# Side-chain changes in a minibinder against the ATP synthase epsilon chain

The target is the ATP synthase epsilon chain from Paramagnetospirillum magneticum.

Target sequence: MAEKIQFELVSPAKLLVSSKVDMVVVPGAEGDFGALALHAPMITTVRPGVIDIHDGGKVSSSVFVAGGFAEVNEERITVLAEEAIPVGELTAEMAEARKKAAKEALDDAKSDRDKAHAGRLMLVAEAMAAAVA

Starting binder sequence: SEEEKISKRALFRLIYFIFSSGDDEEVEKEFKEEILNDPEFQKFLKSLDKEEFKEILSALLEVYFSDDRKEELKKASELIKKAFKKYKEKQ

Modelled complex:
């Protein structure tokens, strides 16, 4: 009998997911990784991108995250995301609005810190556009 | 609520992780001794509203994105210390 892992996806706004699933594929700092039951302990940052939730032998749903933090152990994976949006709710208009905002932030940036922040916003916008396609 | 428990636990775990990374041992030691070891810190985290939570989360994640992780760690430390000091003064 295959064991399920508890998946928790939370943002400052709300708890988006709290359920047992077969596996979660997460865009980690060193590459995409799958979290399933009995996973060795791991802590990593999460790149902007899509989390794929596997249940019932298939990808049952997908959620876009704007970056965050993941902690995995044998029983659960918790993702703390700055922002999370179900992929089915994404539109091309949303992705384009994010690109425009990121470009404006880059154009307005005066310090190295502001430029780095604007760069991160562009990475989010690009990942959102890829998730829409 | 269960949502608050999960979100604040996750935030605490991220804080602990960031200040255990080795980027600036002096800043990390001071932060652990002054902030993380204070029994009121967990209550402070529970007191955060959504905007405060978002601000702290953003500062912590900026440490990883930055080319100057040592400088960003110092900024994140000062942000959290200032907020925690303000919280304690209201108690």
């Amino acid at each position: 009998m295959a064991e399920k892992i508890q998946f928790e996806l939370v943002s400052p706004a709300k708890l988006l997911v709290s359920s047992k699933v077969d596996m979660v594929v997460v865009p980690g700092a060193e590459g995409d990784f799958g979290a399933l039951a009995l996973h060795a302990p791991m802590i990593t940052t999460v790149r902007p991108g899509v989390i794929d939730i596997h249940d019932g032998g298939k990808v049952s749903s997908s959620v876009f995250v704007a970056g965050g933090f993941a902690e995995v152990n044998e029983e659960r994976i918790t993702v703390l995301a700055e922002e999370a949006i179900p992929v089915g709710e994404l539109t091309a208009e949303m992705a384009e609005a994010r690109k425009k905002a990121a470009k404006e932030a880059l154009d307005d940036a005066k310090s190295d810190r502001d430029k780095a922040h604007a760069g991160r916003l562009m990475l989010v916008a690009e990942a959102m556009a890829a998730a829409v396609a | 609520s269960e949502e608050e428990k999960i979100s604040k636990r996750a935030l605490f775990r991220l804080i602990y992780f960031i200040f255990s990374s080795g980027d600036d041992e002096e800043v990390e030691k001071e932060f652990k001794e002054e902030i993380l070891n204070d029994p009121e810190f967990q209550k402070f985290l529970k007191s955060l509203d959504k905007e405060e939570f978002k601000e702290i989360l953003s500062a912590l994640l900026e440490v990883y994105f930055s080319d100057d992780r040592k400088e960003e760690l110092k900024k994140a430390s000062e942000l959290i210390k200032k907020a925690f000091k303000k919280y304690k003064e209201k108690q």

All structures and effects described here are computed, and none rests on a binding measurement.

## Trial 1

The pair p.Arg9Lys + p.Lys50Arg is predicted to impair binding severely. In the starting design, which is the first baseline, Arg9 in binder helix 1 forms a salt bridge with target Glu8 and a hydrogen bond with target Thr78. Lys50, in helix 4, hydrogen-bonds to the backbone of target Ala13. The variant cannot be placed reliably on the target. Both changes preserve charge, so side-chain geometry probably matters at one or both positions.

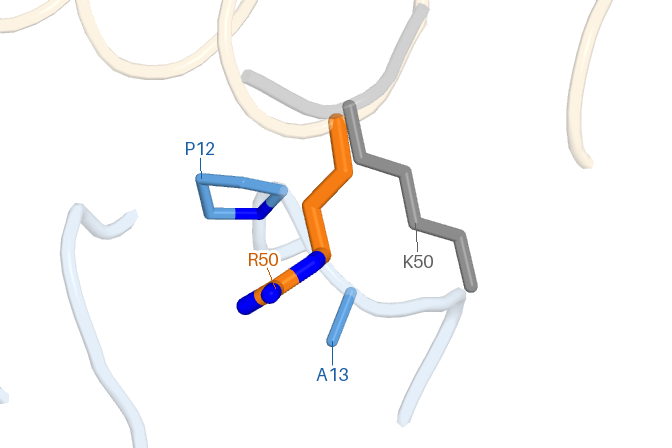
The change p.Lys50Arg near target Pro12 and Ala13, with the old side chain in gray, the new one in orange and target residues in blue. In every panel, a dashed line is a polar contact in that particular model; the text follows the consensus of the predictions, so the two can differ.

## Trial 2

The predicted effect of p.Arg9Glu + p.Phe65Tyr is negative. In helix 4, Tyr65 keeps the phenylalanine's packing against target Arg120 and adds a hydrogen bond to the backbone of target Val46. Binder Glu9, however, makes no stable contact, and the backbone hydrogen bond from binder Lys50 disappears. Replacing the partner of target Glu8 with another acid plausibly outweighs any gain from the tyrosine.

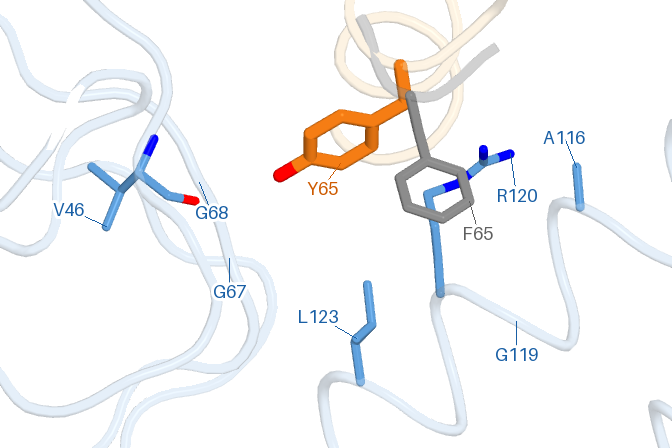
The change p.Phe65Tyr, with target residues including Val46, Arg120 and Leu123.

## Trial 3

On its own, p.Ala10Val is computed to be strongly unfavorable. Ala10 in binder helix 1 lies against Leu80 on a target strand, and valine also reaches target Thr78. Other contacts shift: binder Phe17 loses target Phe69, and binder Leu57 loses target Pro12, although binder Leu61 gains Phe69. The likely reading is that a branched side chain is too bulky here and disturbs how the helices sit.

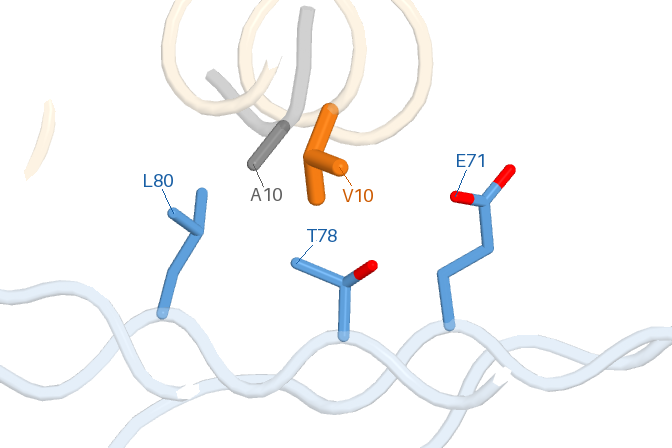
The change p.Ala10Val beside target Glu71, Thr78 and Leu80.

## Trial 4

The p.Arg9Ser variant underperforms in silico by a wide margin. Serine holds no lasting contact, so the links to target Glu8 and Thr78 vanish, and binder Glu3 and Leu11 also lose contacts. New packing by binder Leu14 and Ile18 does not compensate. This single change shows the value of the arginine despite the like charge of nearby target Arg76, probably because it combines reach with hydrogen-bond donors.

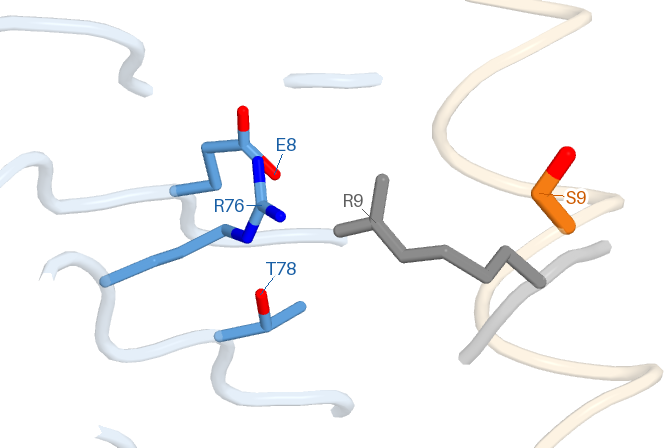
The change p.Arg9Ser facing target Glu8, Arg76 and Thr78.

## Trial 5

Combining p.Ala10Val + p.Phe17Ser is predicted to be highly damaging. Binder Val10 again meets target Thr78 and Leu80. Further along helix 1, Ser17 only grazes target Ile43, whereas the phenylalanine covered Ile43 and Phe69. Binder Leu57, Leu61 and Tyr64 pick up contact with that Phe69, but the design does not recover. Since valine alone is already very costly, the serine's share is unclear.

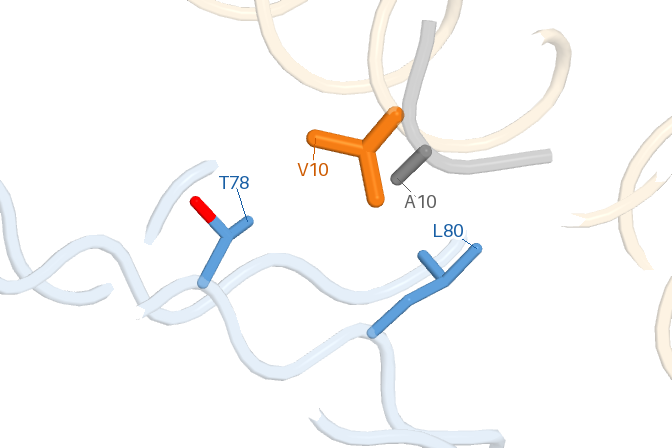
The change p.Ala10Val next to target Thr78 and Leu80.

## Trial 6

For p.Ala10Phe + p.Arg13Tyr, the predicted effect is strongly negative. No dependable binding arrangement emerges. In the baseline, binder Ala10 touches target Leu80 and binder Arg13 forms a salt bridge with target Glu71. Crowding at position 10 would agree with the valine result, but the loss of charge and the added ring at position 13 may also contribute.

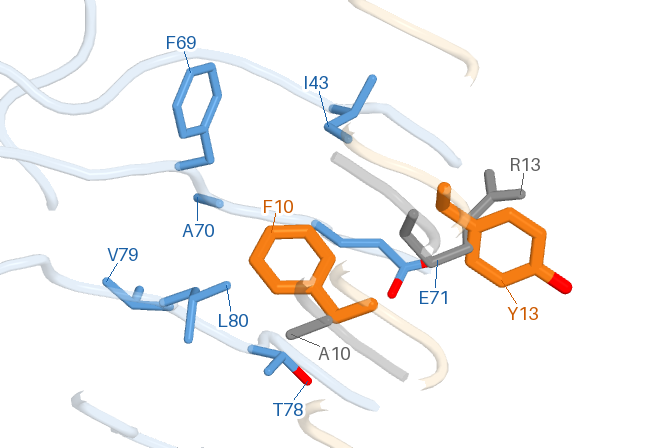
The changes p.Ala10Phe + p.Arg13Tyr, with target residues including Ile43, Phe69, Glu71, Thr78 and Leu80.

## Trial 7

The pair p.Glu62Asp + p.Asp68Asn is predicted to improve binding. Glu62 in binder helix 4 pairs with target Arg120. The shorter Asp62 keeps that salt bridge, adds one to target Arg113 and hydrogen-bonds to target His117, while binder Glu72 gives up its own bridge to Arg113. In a binder loop, Asn68 just brushes target Asp112, where the aspartate had no stable contact. A better-placed carboxylate against this basic target helix is a plausible explanation, though removing a charge near Asp112 may help too. Both changes enter the baseline.

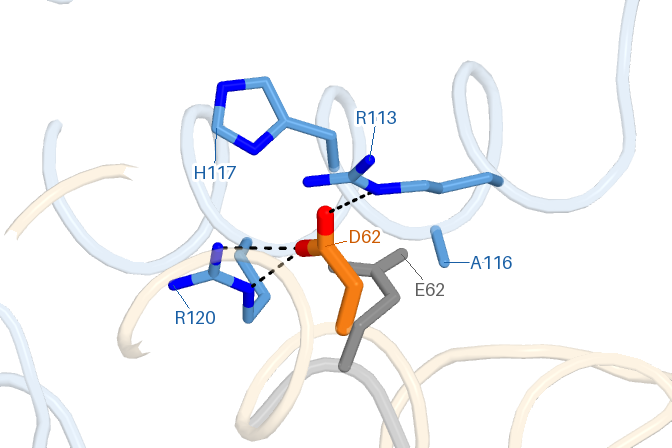
The change p.Glu62Asp against target Arg113, Ala116, His117 and Arg120.

## Trial 8

Against the new baseline, p.Ser7Ala + p.Asp62Asn underperforms in silico. Ala7 in binder helix 1 touches target Val10 just as serine does. Binder Asn62 retains only a hydrogen bond to target Arg120, without the salt bridges or the link to target His117. Because asparagine is close to aspartate in size, the missing negative charge is the likelier cause.

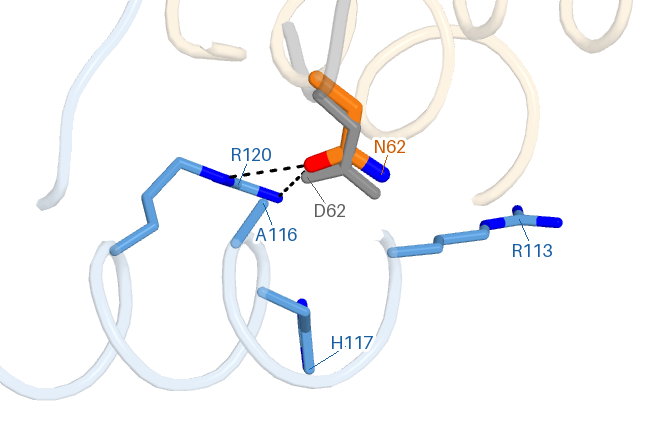
The change p.Asp62Asn, with target Arg113, Ala116, His117 and Arg120.

## Trial 9

Together, p.Glu3Gln + p.Leu57Tyr are computed to be very unfavorable. The model finds no credible placement for this binder. In the baseline, Glu3 at the start of helix 1 contacts target Lys14 and Leu15, and Leu57 in helix 4 sits among target Pro12, Leu80 and Glu82. A large, rigid tyrosine may not fit the leucine's space, although this trial cannot separate the changes.

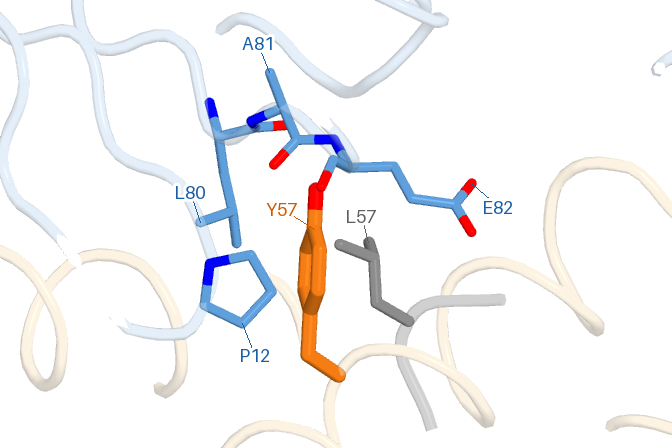
The change p.Leu57Tyr among target Pro12, Leu80, Ala81 and Glu82.

## Trial 10

Binding is predicted to be greatly impaired by p.Arg9Glu + p.Ala59Gln. In binder helix 4, Gln59 gains packing and a hydrogen bond with target Arg113, which alanine scarcely reaches. Binder Glu9 again forfeits the bridge to target Glu8, and binder Glu3 and Ile6 lose packing around target Val10, Lys14 and Leu15. As in trial 2, a new hydrogen bond elsewhere seems unable to make up for the arginine.

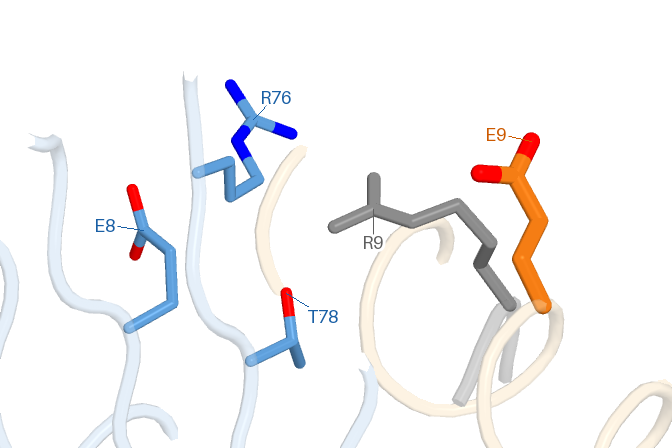
The change p.Arg9Glu opposite target Glu8, Arg76 and Thr78.

## Trial 11

The combination p.Leu14Ala + p.Glu72Gln + p.Lys75Phe outperforms the baseline in silico. In binder helix 5, Gln72 removes a negative charge close to target Asp112 and rests on target Ala116. Phe75 lies against target Arg113, where the lysine had no stable contact. In helix 1, Ala14 still touches target Phe69, binder Ile18 now reaches that ring, and binder Arg9 gains a salt bridge to target Glu71. Reduced charge repulsion and a closer fit of helix 1 are both possible explanations, and no change can be credited alone. All three are carried forward.

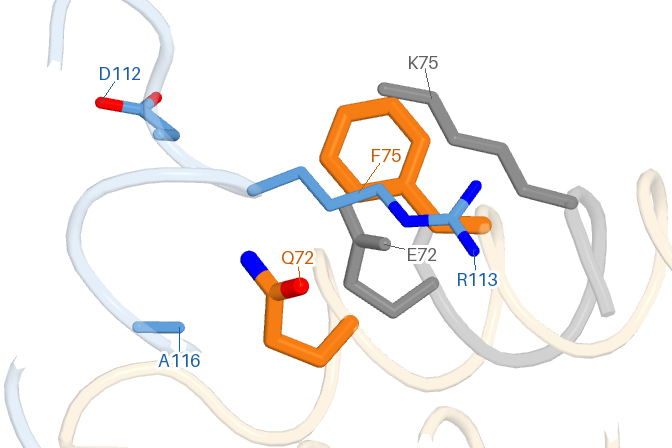
The changes p.Glu72Gln + p.Lys75Phe near target Asp112, Arg113 and Ala116.

## Trial 12

The single change p.Tyr64Ala is predicted to be advantageous. Tyr64 in binder helix 4 touches target Ala29 and Thr45, whereas alanine keeps only Thr45, and binder Phe65 loses its contact with that threonine. The contacts do not explain the gain; the ring may simply be an awkward fit. Ala64 joins the baseline.

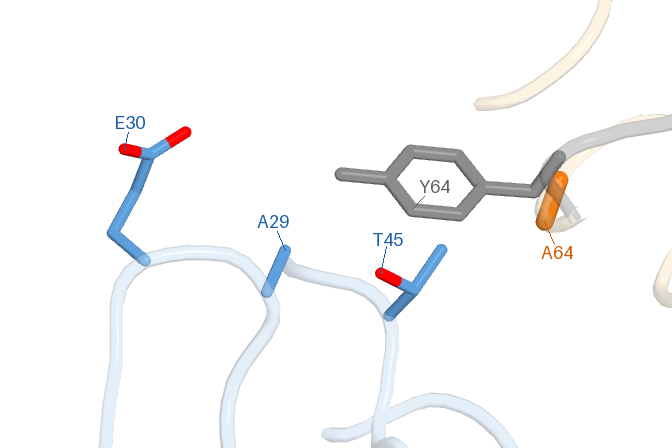
The change p.Tyr64Ala by target Ala29, Glu30 and Thr45.

## Trial 13

The pair p.Ile18Leu + p.Phe53Asn is predicted to be tolerated, with no clear gain. Binder Leu18 meets target Phe69 as isoleucine does. In helix 4, Asn53 keeps target Pro12 but loses the phenylalanine's contact with target Leu80. That contact appears dispensable, perhaps because other binder residues also cover Leu80. The baseline is kept.

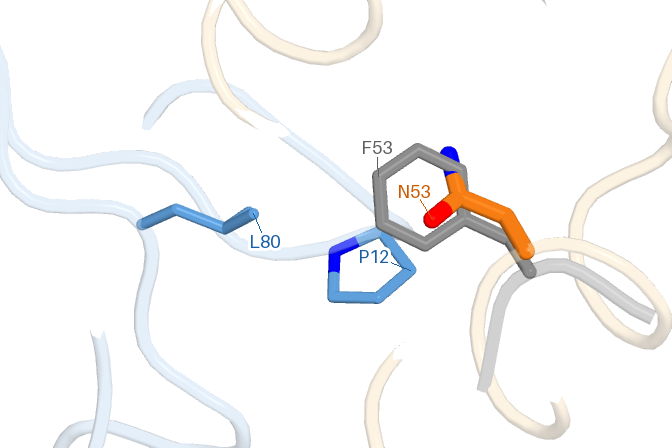
The change p.Phe53Asn alongside target Pro12 and Leu80.

## Trial 14

Taken alone, p.Ser7Ala is computed to be neutral. Either small binder side chain rests against target Val10, so the hydroxyl seems to add little. Although the baseline has since changed, this supports attributing the decline in trial 8 to p.Asp62Asn. Ser7 stays.

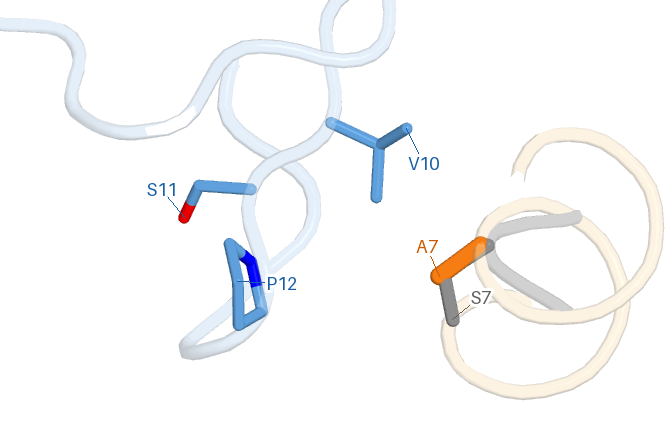
The change p.Ser7Ala near target Val10, Ser11 and Pro12.

## Trial 15

With p.Glu3Gln + p.Arg13Gln + p.Leu61Met, the design performs on a par with the baseline in silico. Binder Gln3 extends its contacts beyond target Leu15 and hydrogen-bonds to the backbone of target Ser11 and Pro12. Binder Gln13 still touches target Glu71, without a salt bridge. Met61 in helix 4 matches the leucine's contacts with target Gly67, Gly68, Phe69, Glu82 and Arg120. Gains and losses could cancel, but tolerance of Gln3 here points toward Tyr57 as the problem in trial 9. None of these changes is retained.

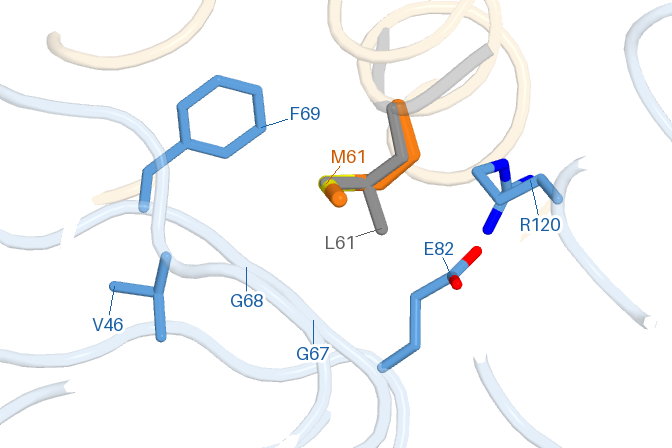
The change p.Leu61Met, with target residues including Gly67, Gly68, Phe69, Glu82 and Arg120.

## Trial 16

The set p.Glu3Met + p.Ala14Val + p.Asp62Ser is computed to be unfavorable. Binder Met3 adds contact with target Lys14, and binder Val14 stays against target Phe69. Binder Ser62, like the earlier asparagine, offers only a hydrogen bond to target Arg120 in place of the aspartate's charged network. This recurring loss makes position 62 the likeliest cause, without excluding the others.

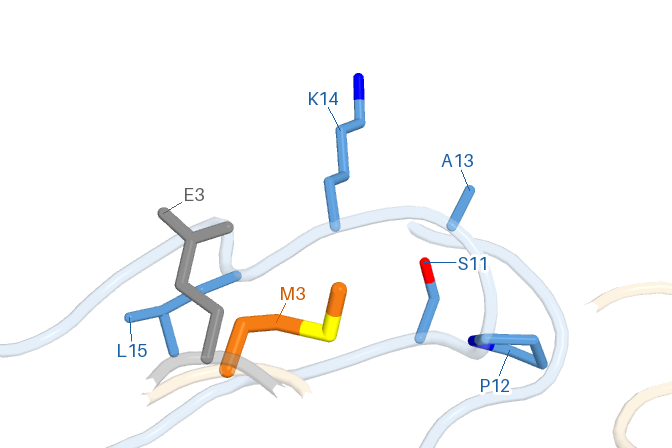
The change p.Glu3Met, with target residues including Ser11, Lys14 and Leu15.

## Trial 17

The predicted effect of p.Phe17Tyr is neutral. Both binder rings lie against target Ile43, Thr44 and Phe69, and the hydroxyl makes no new hydrogen bond. The shared aromatic surface probably supplies what this patch needs. Phe17 remains in the baseline.

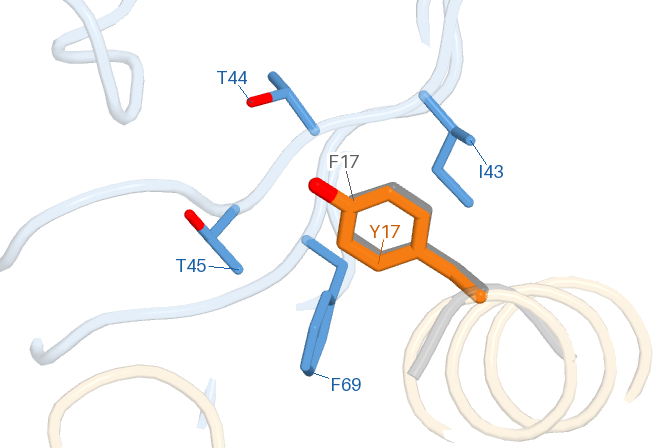
The change p.Phe17Tyr over target Ile43, Thr44, Thr45 and Phe69.

## Trial 18

The pair p.Arg13Val + p.Phe75Leu is predicted to leave binding essentially unchanged. Binder Val13 gives up the salt bridge to target Glu71 but still touches it and also reaches target Ile43. Binder Leu75 takes over the packing on target Arg113. This suggests that neither the charge at 13 nor the ring at 75 is required. The baseline stands.

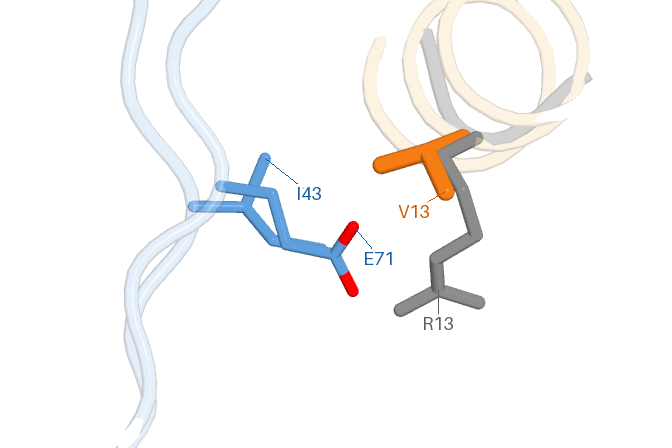
The change p.Arg13Val next to target Ile43 and Glu71.

## Final design and target preferences

The best design is the baseline reached in trial 12, carrying p.Leu14Ala + p.Glu62Asp + p.Tyr64Ala + p.Asp68Asn + p.Glu72Gln + p.Lys75Phe. It far outperforms the starting design in silico, and its interface is modelled with confidence.

Final binder sequence: SEEEKISKRALFRAIYFIFSSGDDEEVEKEFKEEILNDPEFQKFLKSLDKEEFKEILSALLDVAFSDNRKEQLKFASELIKKAFKKYKEKQ

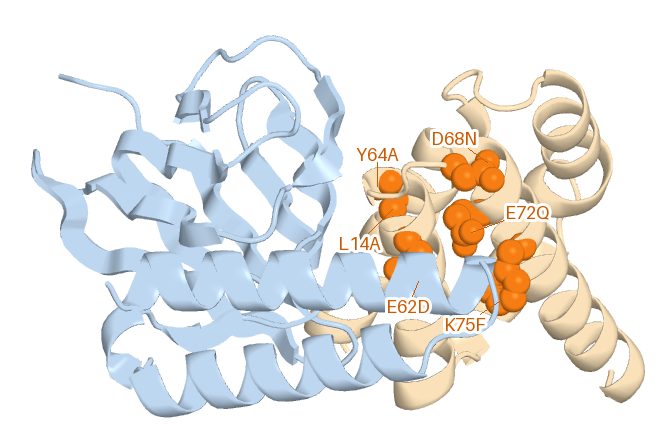
The final complex, with the target in pale blue, the binder in pale orange and side chains that differ from the start as orange spheres.

The predictions favor a binder with a charged anchor on each side of a largely nonpolar center. Binder Arg9 pairs with Glu8 and Glu71 on the target's strands, and every variant lacking it fares worse. Binder Asp62 engages Arg113, His117 and Arg120 on the target's helix, and both variants with a neutral residue there decline.

Between these anchors, the predictions favor alanine at binder position 10 against target Leu80, an aromatic ring at 17 over target Ile43 and Phe69, and leucine at 57 by target Pro12. Leucine or methionine suits position 61, and alanine is preferred to tyrosine at 64. Binder Phe65 covers target Arg120 and Leu123. On evidence from combined changes only, neutral amides at 68 and 72, alanine at 14 and a hydrophobic residue at 75 are also favored, while positions 7, 13, 18 and 53 appear to allow some variation.

The changes to avoid, according to the predictions, are replacing Arg9, neutralizing Asp62, and adding bulk at position 10 or, less certainly, at 57. Extra contacts are not worth pursuing at the expense of those anchors or of the close fit between them.